Target, L-fucose mutarotase from unclassified Acidobacteriota: MTRSVLTMDLKDDPAVIAAYRDHHKRVWPEVLQSLRRAGIRQMEIYLLERRLVMVVETDGIDFRHAFAAHVSSHPRVAEWESLMKSMQAPPPGGSDGGWWTEMQPIFQLEVVDEPITETAPRR

Starting design, a 66-residue minibinder: SDELAANGVDYSKLSDEELFKEVRKNFPQLKGYLKDPELRELFKQGFRKSFAEYAKEEAEERAAAQ

Predicted structure:
């Protein structure tokens, strides 16, 4: 399972922000199906002001590969992506690519059992 | 202004060069990804197969609805 965290901004216009939220209340069926077929196991989008954060989990591939398969799968998906682009803006530090910018992980707390605890008492 | 000209393009019949020219034209949000050879290959496969198949189905449905 591979987790990716990405960011994007919306255009700084309350009507655009409201429309973006509204489109995500009922995402087109072709888009949902394509996301699942592209190997996306989990996807969440969070909004603060005009800033979006996407958390995506994929099965053994990174997000860029899953997204490429997704966007190139169906004309309705391509139409959806064009619609989303019309409401988006590059975030600070975003690239000229014009879509989601991958964020680097800088800290992760891991809570793991020591192997001795889990393996030694096996019977 | 828009992607109506792209609706007349059958991606399954384009050479690699022609396909990526059309993708860059119609999906400018993908430009950064097209620099990666692995991603280019995935786009080529998807646009040439799945995308083209659904586009033909949609065109047939619209023609029948007239």
């Amino acid at each position: 399972m591979t987790r990716s965290v990405l960011t994007m901004d919306l255009k700084d216009d309350p009507a655009v922000i409201a429309a973006y939220r509204d489109h995500h209340k009922r995402v087109w069926p072709e888009v949902l199906q394509s996301l699942r077929r592209a190997g996306i196991r989990q996807m969440e989008i969070y909004l603060l002001e005009r800033r979006l954060v996407m958390v995506v989990e994929t099965d053994g591939i990174d997000f860029r590969h899953a997204f490429a398969a997704h966007v190139s799968s169906h004309p309705r998906v391509a139409e959806w992506e064009s619609l989303m682009k019309s409401m988006q803006a590059p975030p600070p530090g975003g690239s000229d690519g014009g879509w989601w910018t991958e964020m680097q992980p800088i800290f992760q707390l891991e809570v793991v059992d020591e192997p001795i605890t889990e393996t030694a008492p096996r019977r | 202004s828009d992607e109506l000209a792209a609706n007349g393009v059958d991606y399954s019949k384009l050479s690699d060069e022609e396909l990526f020219k059309e993708v860059r034209k119609n999906f400018p949000q993908l430009k950064g990804y097209l620099k990666d050879p692995e991603l280019r290959e995935l786009f080529k496969q998807g646009f040439r197969k799945s995308f083209a198949e659904y586009a033909k189905e949609e065109a047939e449905e619209r023609a029948a609805a007239q």

The site comprised a mostly helical stretch of the target from R64 to K85, together with a loop bearing W99. In the starting design, binder helix 4 ran along this surface, with E38, L39, L42 and F43 near target R64, H65 and A68, and F47, S50, F51 and Y54 near target S72 to P75. Binder Y33, on helix 3, lay against target R64, F67 and W99, while the binder loop residues F27, Q29 and D36 met target A78, K85 and R64, respectively.

All structures and binding changes described here were predicted computationally, not observed experimentally. Each mutation was made in the parent sequence, meaning the best design up to that round, and compared with it.

## Round 1: L39F

Due to L39F, the predicted interaction was undermined. Binder L39 had rested against target R64 and H65, whereas the phenylalanine variant could not be placed reliably. A rigid aromatic ring may have been too bulky for this space. The mutation was dropped.

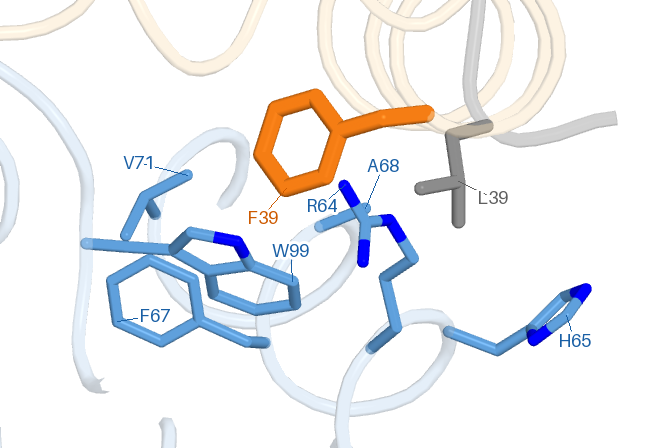
L39F beside target R64, H65 and A68, with the old side chain in gray, the new one in orange and target residues in blue. Here and below, any dashes link polar atoms that lie close in one sampled model; the discussion ignores those that don't recur across predictions.

## Round 2: L42S

When L42S was put into the binder, predicted affinity for the target held. The smaller serine kept the contact with target H65 but no longer reached A68. Meanwhile, binder Y33 gained contacts with target A68 and V71, and binder L30 with target K85, possibly offsetting the loss. The parent sequence kept L42.

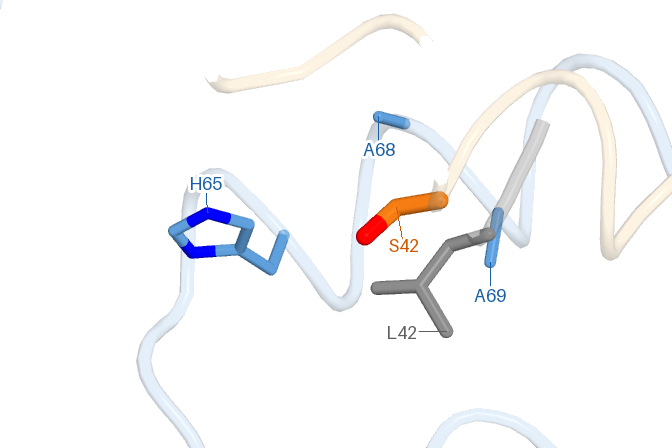
L42S with target H65, A68 and A69.

## Round 3: Y33K

Owing to Y33K, the modelled complex weakened. The tyrosine ring had lain against target R64, F67 and W99, and no dependable binding geometry emerged with lysine. A flexible cation was probably a poor substitute for a ring among two aromatic residues and an arginine. Y33 was retained.

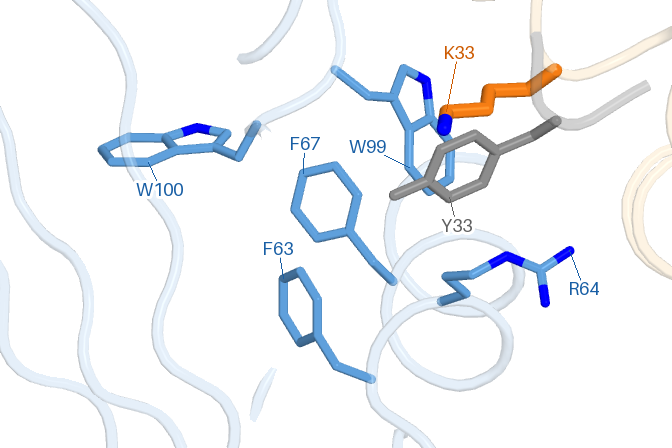
Y33K near target R64, F67 and W99.

## Round 4: F51Y

Given F51Y, the variant was expected to surpass the parent sequence in binding the target. Both rings sat against target P75, a favorable pairing because proline stacks well on aromatic faces. The unchanged contact did not explain the benefit of the added hydroxyl. F51Y was carried forward into the parent sequence.

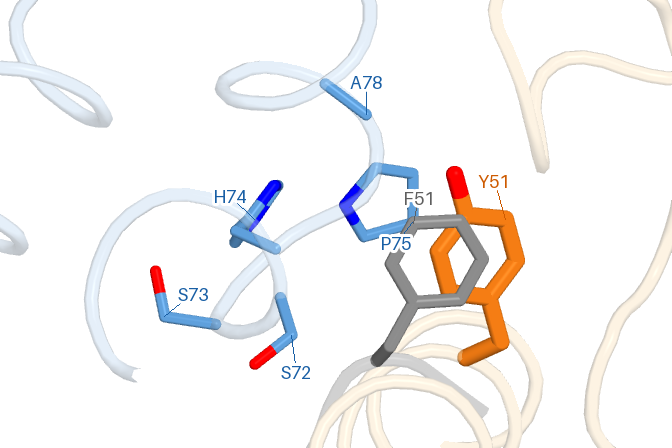
F51Y beside target H74, P75 and A78.

## Round 5: A6R

Due to A6R, the predicted interaction was severely undermined. Binder A6, in helix 1, had made no persistent contact with the target, and the variant's placement was uncertain, so contacts offered no explanation. A long, charged side chain may have disturbed the binder's own fold. The mutation was discarded.

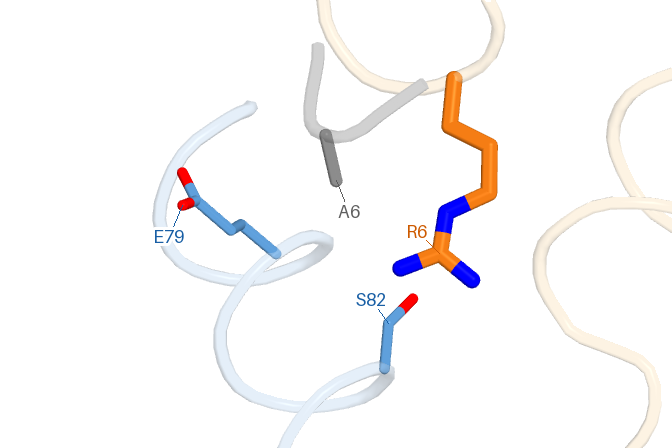
A6R, with the variant laid onto the pose of the parent sequence, shown with target E79 and S82.

## Round 6: L39H

When L39H was introduced, predicted affinity for the target fell. Histidine touched target A68 in place of R64 and H65, and the binder shifted. Binder Y33 lost target R64 and F67, and binder S50 lost a hydrogen bond to the backbone of target S72. A new contact from binder Q29 to target S82 and a salt bridge from binder E57 to target R37 apparently did not compensate. L39 was retained.

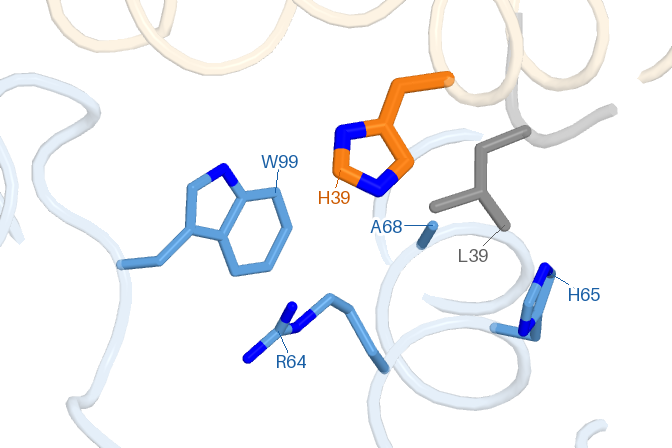
L39H with target R64, H65 and A68.

## Round 7: Q29I

Owing to Q29I, the modelled complex weakened greatly. The binder's loop glutamine had lain along target K85 and W99, but the isoleucine variant had no well-defined bound position. Branching close to the backbone may have strained the loop or left too little reach. The parent sequence was unchanged.

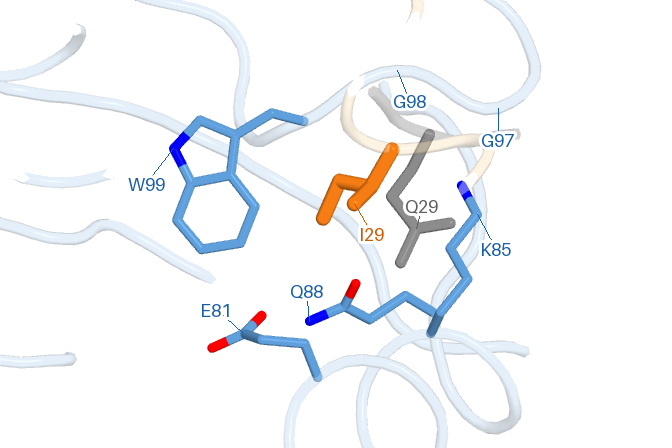
Q29I near target E81, K85 and W99.

## Round 8: Y33F

Given Y33F, the variant was expected to far surpass the parent sequence in binding the target. Phenylalanine preserved the packing against target R64, F67 and W99 while giving up tyrosine's hydrogen bond to W99. Binder Q29 also gained a hydrogen bond to target E81 and a contact with target G98. This patch seemed to favor a plain aromatic ring, perhaps because removing the hydroxyl let the neighboring binder loop settle differently. Y33F joined F51Y in the parent sequence.

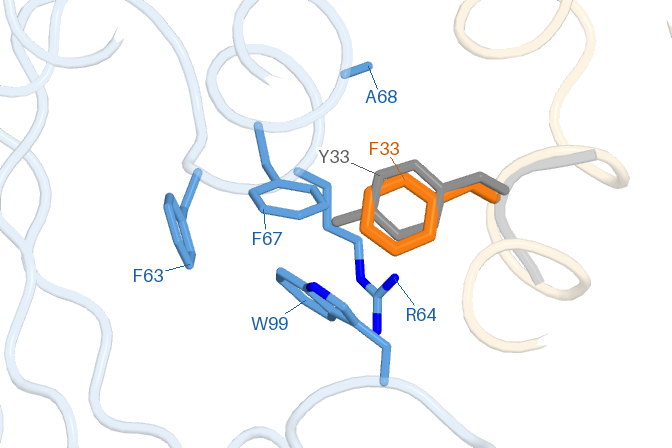
Y33F among target R64, F67 and W99.

## Round 9: Q29Y

Due to Q29Y, the predicted interaction was strongly undermined. Glutamine had formed a hydrogen bond to target E81 and a backbone-to-backbone one with target G97, while touching K85 and G98. Tyrosine only rested against E81 and K85. The ring apparently fitted poorly in this sequence background, and Q29 was retained.

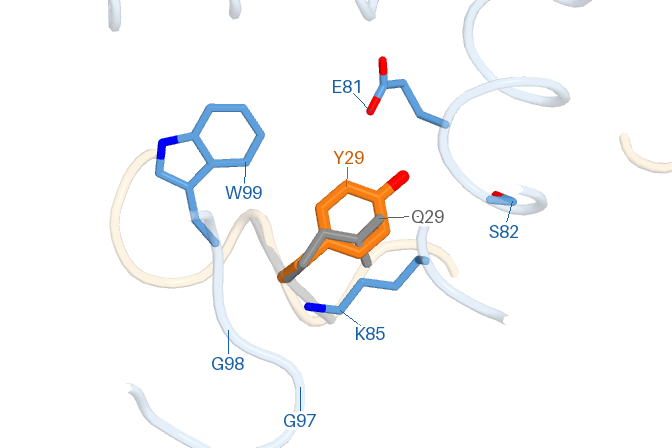
Q29Y with target E81, K85, G97 and G98.

## Round 10: S50L

When S50L was put into helix 4, predicted affinity fell sharply. Serine had hydrogen-bonded to the backbone of target S72 and touched S73, and no trustworthy arrangement was found with leucine. Leucine lacks the hydroxyl for that bond and was probably too large for so close an approach. The mutation was dropped.

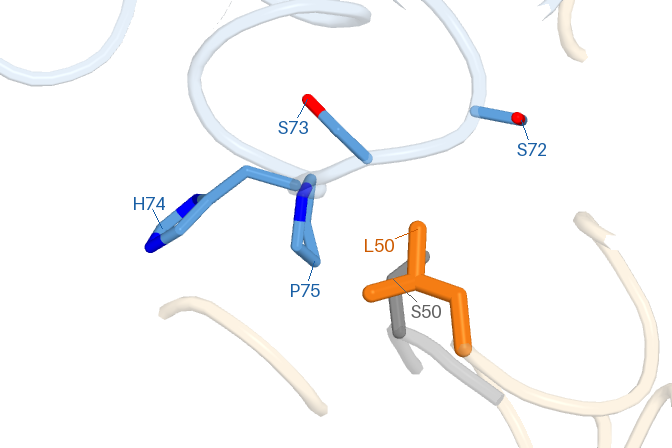
S50L beside target S72 and S73.

## Round 11: Y51V

Owing to Y51V, the modelled complex weakened greatly. Tyrosine had covered target P75, whereas the valine variant could not be positioned with confidence. Valine offers no flat face to a proline and is less suited to a helix, and either feature could have contributed. Y51 was retained.

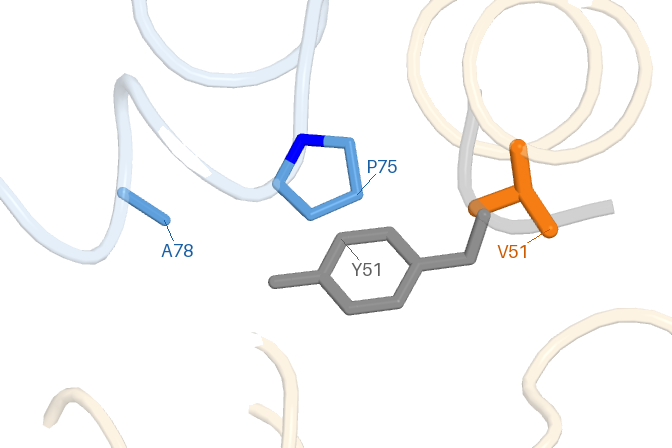
Y51V with target P75 and A78.

## Round 12: L39E

Given L39E, the variant was expected to fall far short of the parent sequence in binding the target. Although glutamate could in principle pair with target R64 or H65, no reliable complex was obtained. Leucine's contacts with those residues probably depended on their nonpolar surfaces, which a carboxylate would cover poorly. The mutation was discarded.

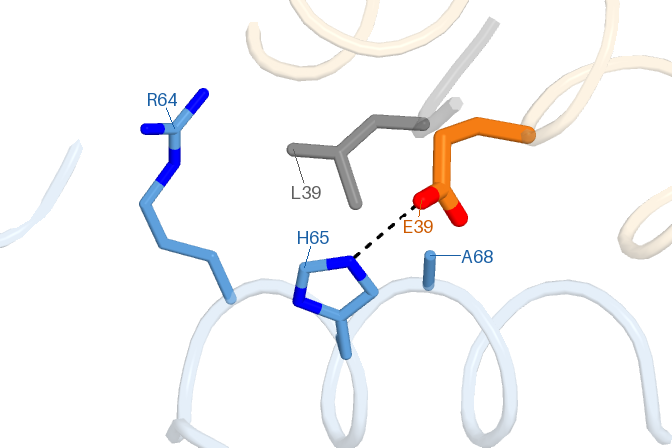
L39E near target R64, H65 and A68.

## Round 13: F43L

Due to F43L, the predicted interaction was reinforced. Phenylalanine had touched target A68 and V71, while leucine touched only A68. Binder F33 now reached target A68 too, although binder Q29 stopped packing against target G98, as did binder E38 against target H65. The smaller hydrophobic side chain may have allowed a closer fit around the alanine. F43L was carried forward with Y33F+F51Y.

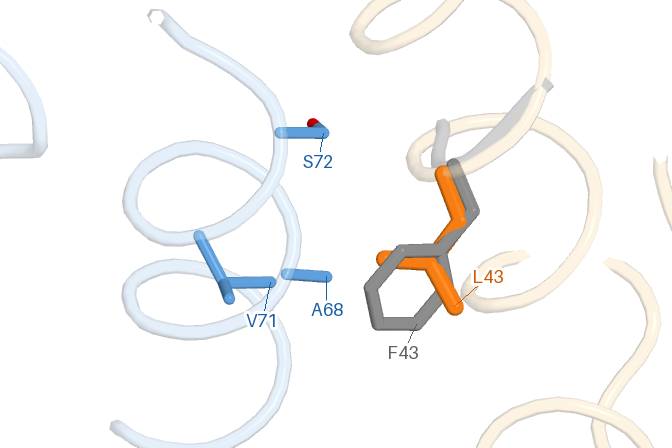
F43L beside target A68, V71 and S72.

## Round 14: L39I

When L39I was introduced, predicted affinity for the target fell. Isoleucine met target R64 and H65 as leucine had. Elsewhere, the backbone of binder G32 gained a hydrogen bond to target R64, and binder Q29 lost its bond to target E81. Since even an isomer fared worse, position 39 seemed to depend on leucine's shape as well as its hydrophobicity. L39 was retained.

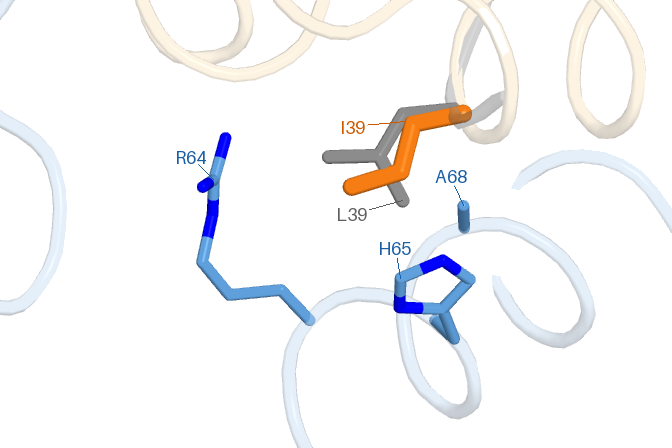
L39I with target R64, H65 and A68.

## Round 15: F47W

Owing to F47W, the modelled complex weakened substantially. Phenylalanine, on helix 4, had rested on target S72, and tryptophan extended this contact to V71 and A78, while binder Q29 lost its hydrogen bond to target E81. Despite touching more of the target, the larger ring may have crowded the interface. The mutation was dropped.

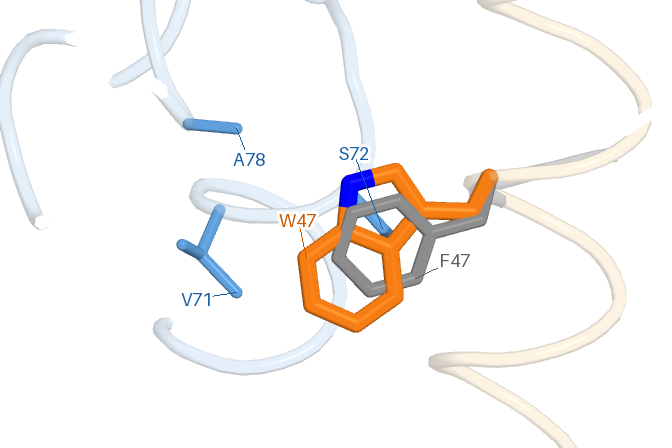
F47W near target V71, S72 and A78.

## Round 16: F47Y

Given F47Y, the variant was expected to fall well short of the parent sequence in binding the target. Both residues lay against target S72, so the contacts did not account for the loss. Together with F47W, the result suggested little tolerance for added bulk or polarity on this ring. F47 was retained.

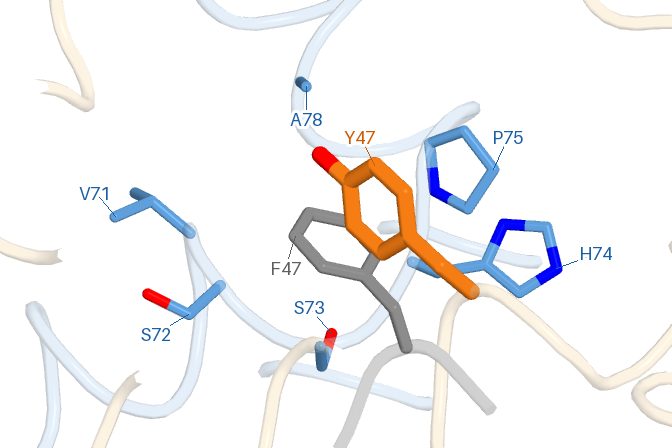
F47Y, with the previous binder laid onto the new pose, shown with target V71, S72 and A78.

## Round 17: Y51F

With Y51F, the predicted interaction was essentially undisturbed. This reversal of round 4 kept a ring against target P75, and binder E38 regained its packing against target H65. The hydroxyl's earlier advantage therefore seemed to depend on the surrounding sequence, with the aromatic ring as the more consistent requirement. The parent sequence kept Y51.

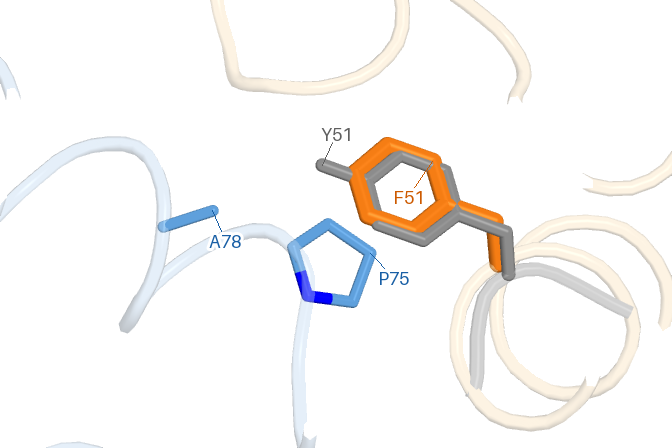
Y51F beside target P75 and A78.

## Round 18: E38K

When E38K was put into helix 4, predicted affinity for the target held. Glutamate had hydrogen-bonded to target H65, whereas lysine only grazed it. Tolerance of both the lost bond and the reversed charge suggested that this position contributed little. The parent sequence kept E38.

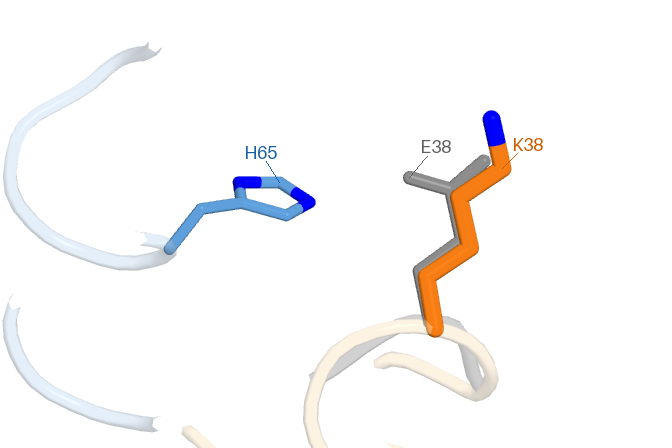
E38K with target H65.

## Round 19: Q29Y

Following Q29Y, the modelled complex stayed about as stable as before. Tyrosine maintained glutamine's contacts with target K85 and W99 but not the hydrogen bond to E81, which thus appeared dispensable here. The same mutation had been very costly in round 9, when the parent sequence differed only in having F43. With binder L43 present, the loop may have sat in a way that accommodated the ring. The mutation was not carried forward.

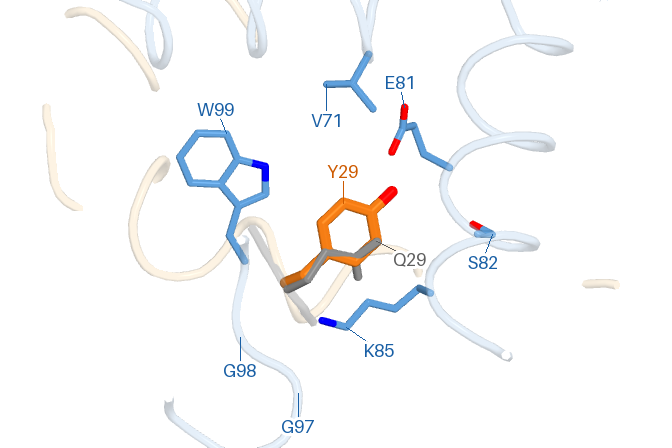
Q29Y near target E81, K85 and W99.

## Final design and target preferences

The best design carried Y33F+F43L+F51Y and was predicted to bind far better than the starting design, with a confidently modelled interface.

Final sequence: SDELAANGVDYSKLSDEELFKEVRKNFPQLKGFLKDPELRELLKQGFRKSYAEYAKEEAEERAAAQ

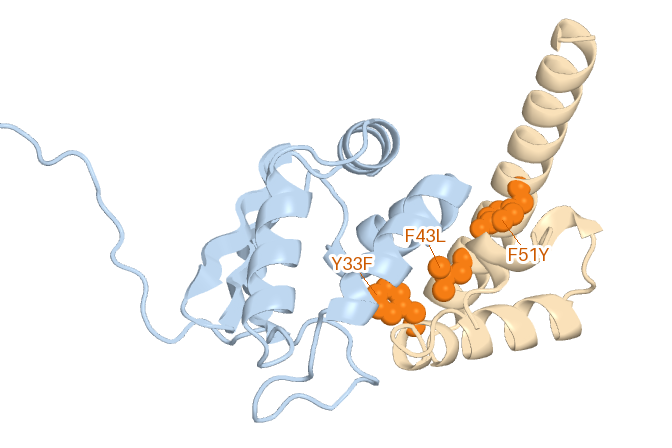
The whole final complex, with the target in pale blue, the binder in pale orange and the side chains of Y33F+F43L+F51Y as orange spheres.

The predictions favored a closely fitted, largely hydrophobic binder face. At one end, they preferred phenylalanine at binder position 33 against target R64, F67, A68 and W99, leucine at 39 against target R64 and H65, and leucine over phenylalanine at 43 against target A68. At the other, they favored phenylalanine at binder position 47 on target S72, a small hydrogen-bonding serine at 50 beside the target backbone, and an aromatic ring at 51 on target P75. Glutamine was the most dependable choice at binder position 29, near target E81, K85 and W99, while positions 38 and 42 each tolerated the one substitution tried.

The predictions disfavored lysine at binder position 33, every tested replacement of L39, larger or more polar rings at 47, leucine at 50, β-branched residues at 29 and 51, and arginine at 6. Overall, they favored side chains matched in size and shape to this surface over those that merely added bulk or charge.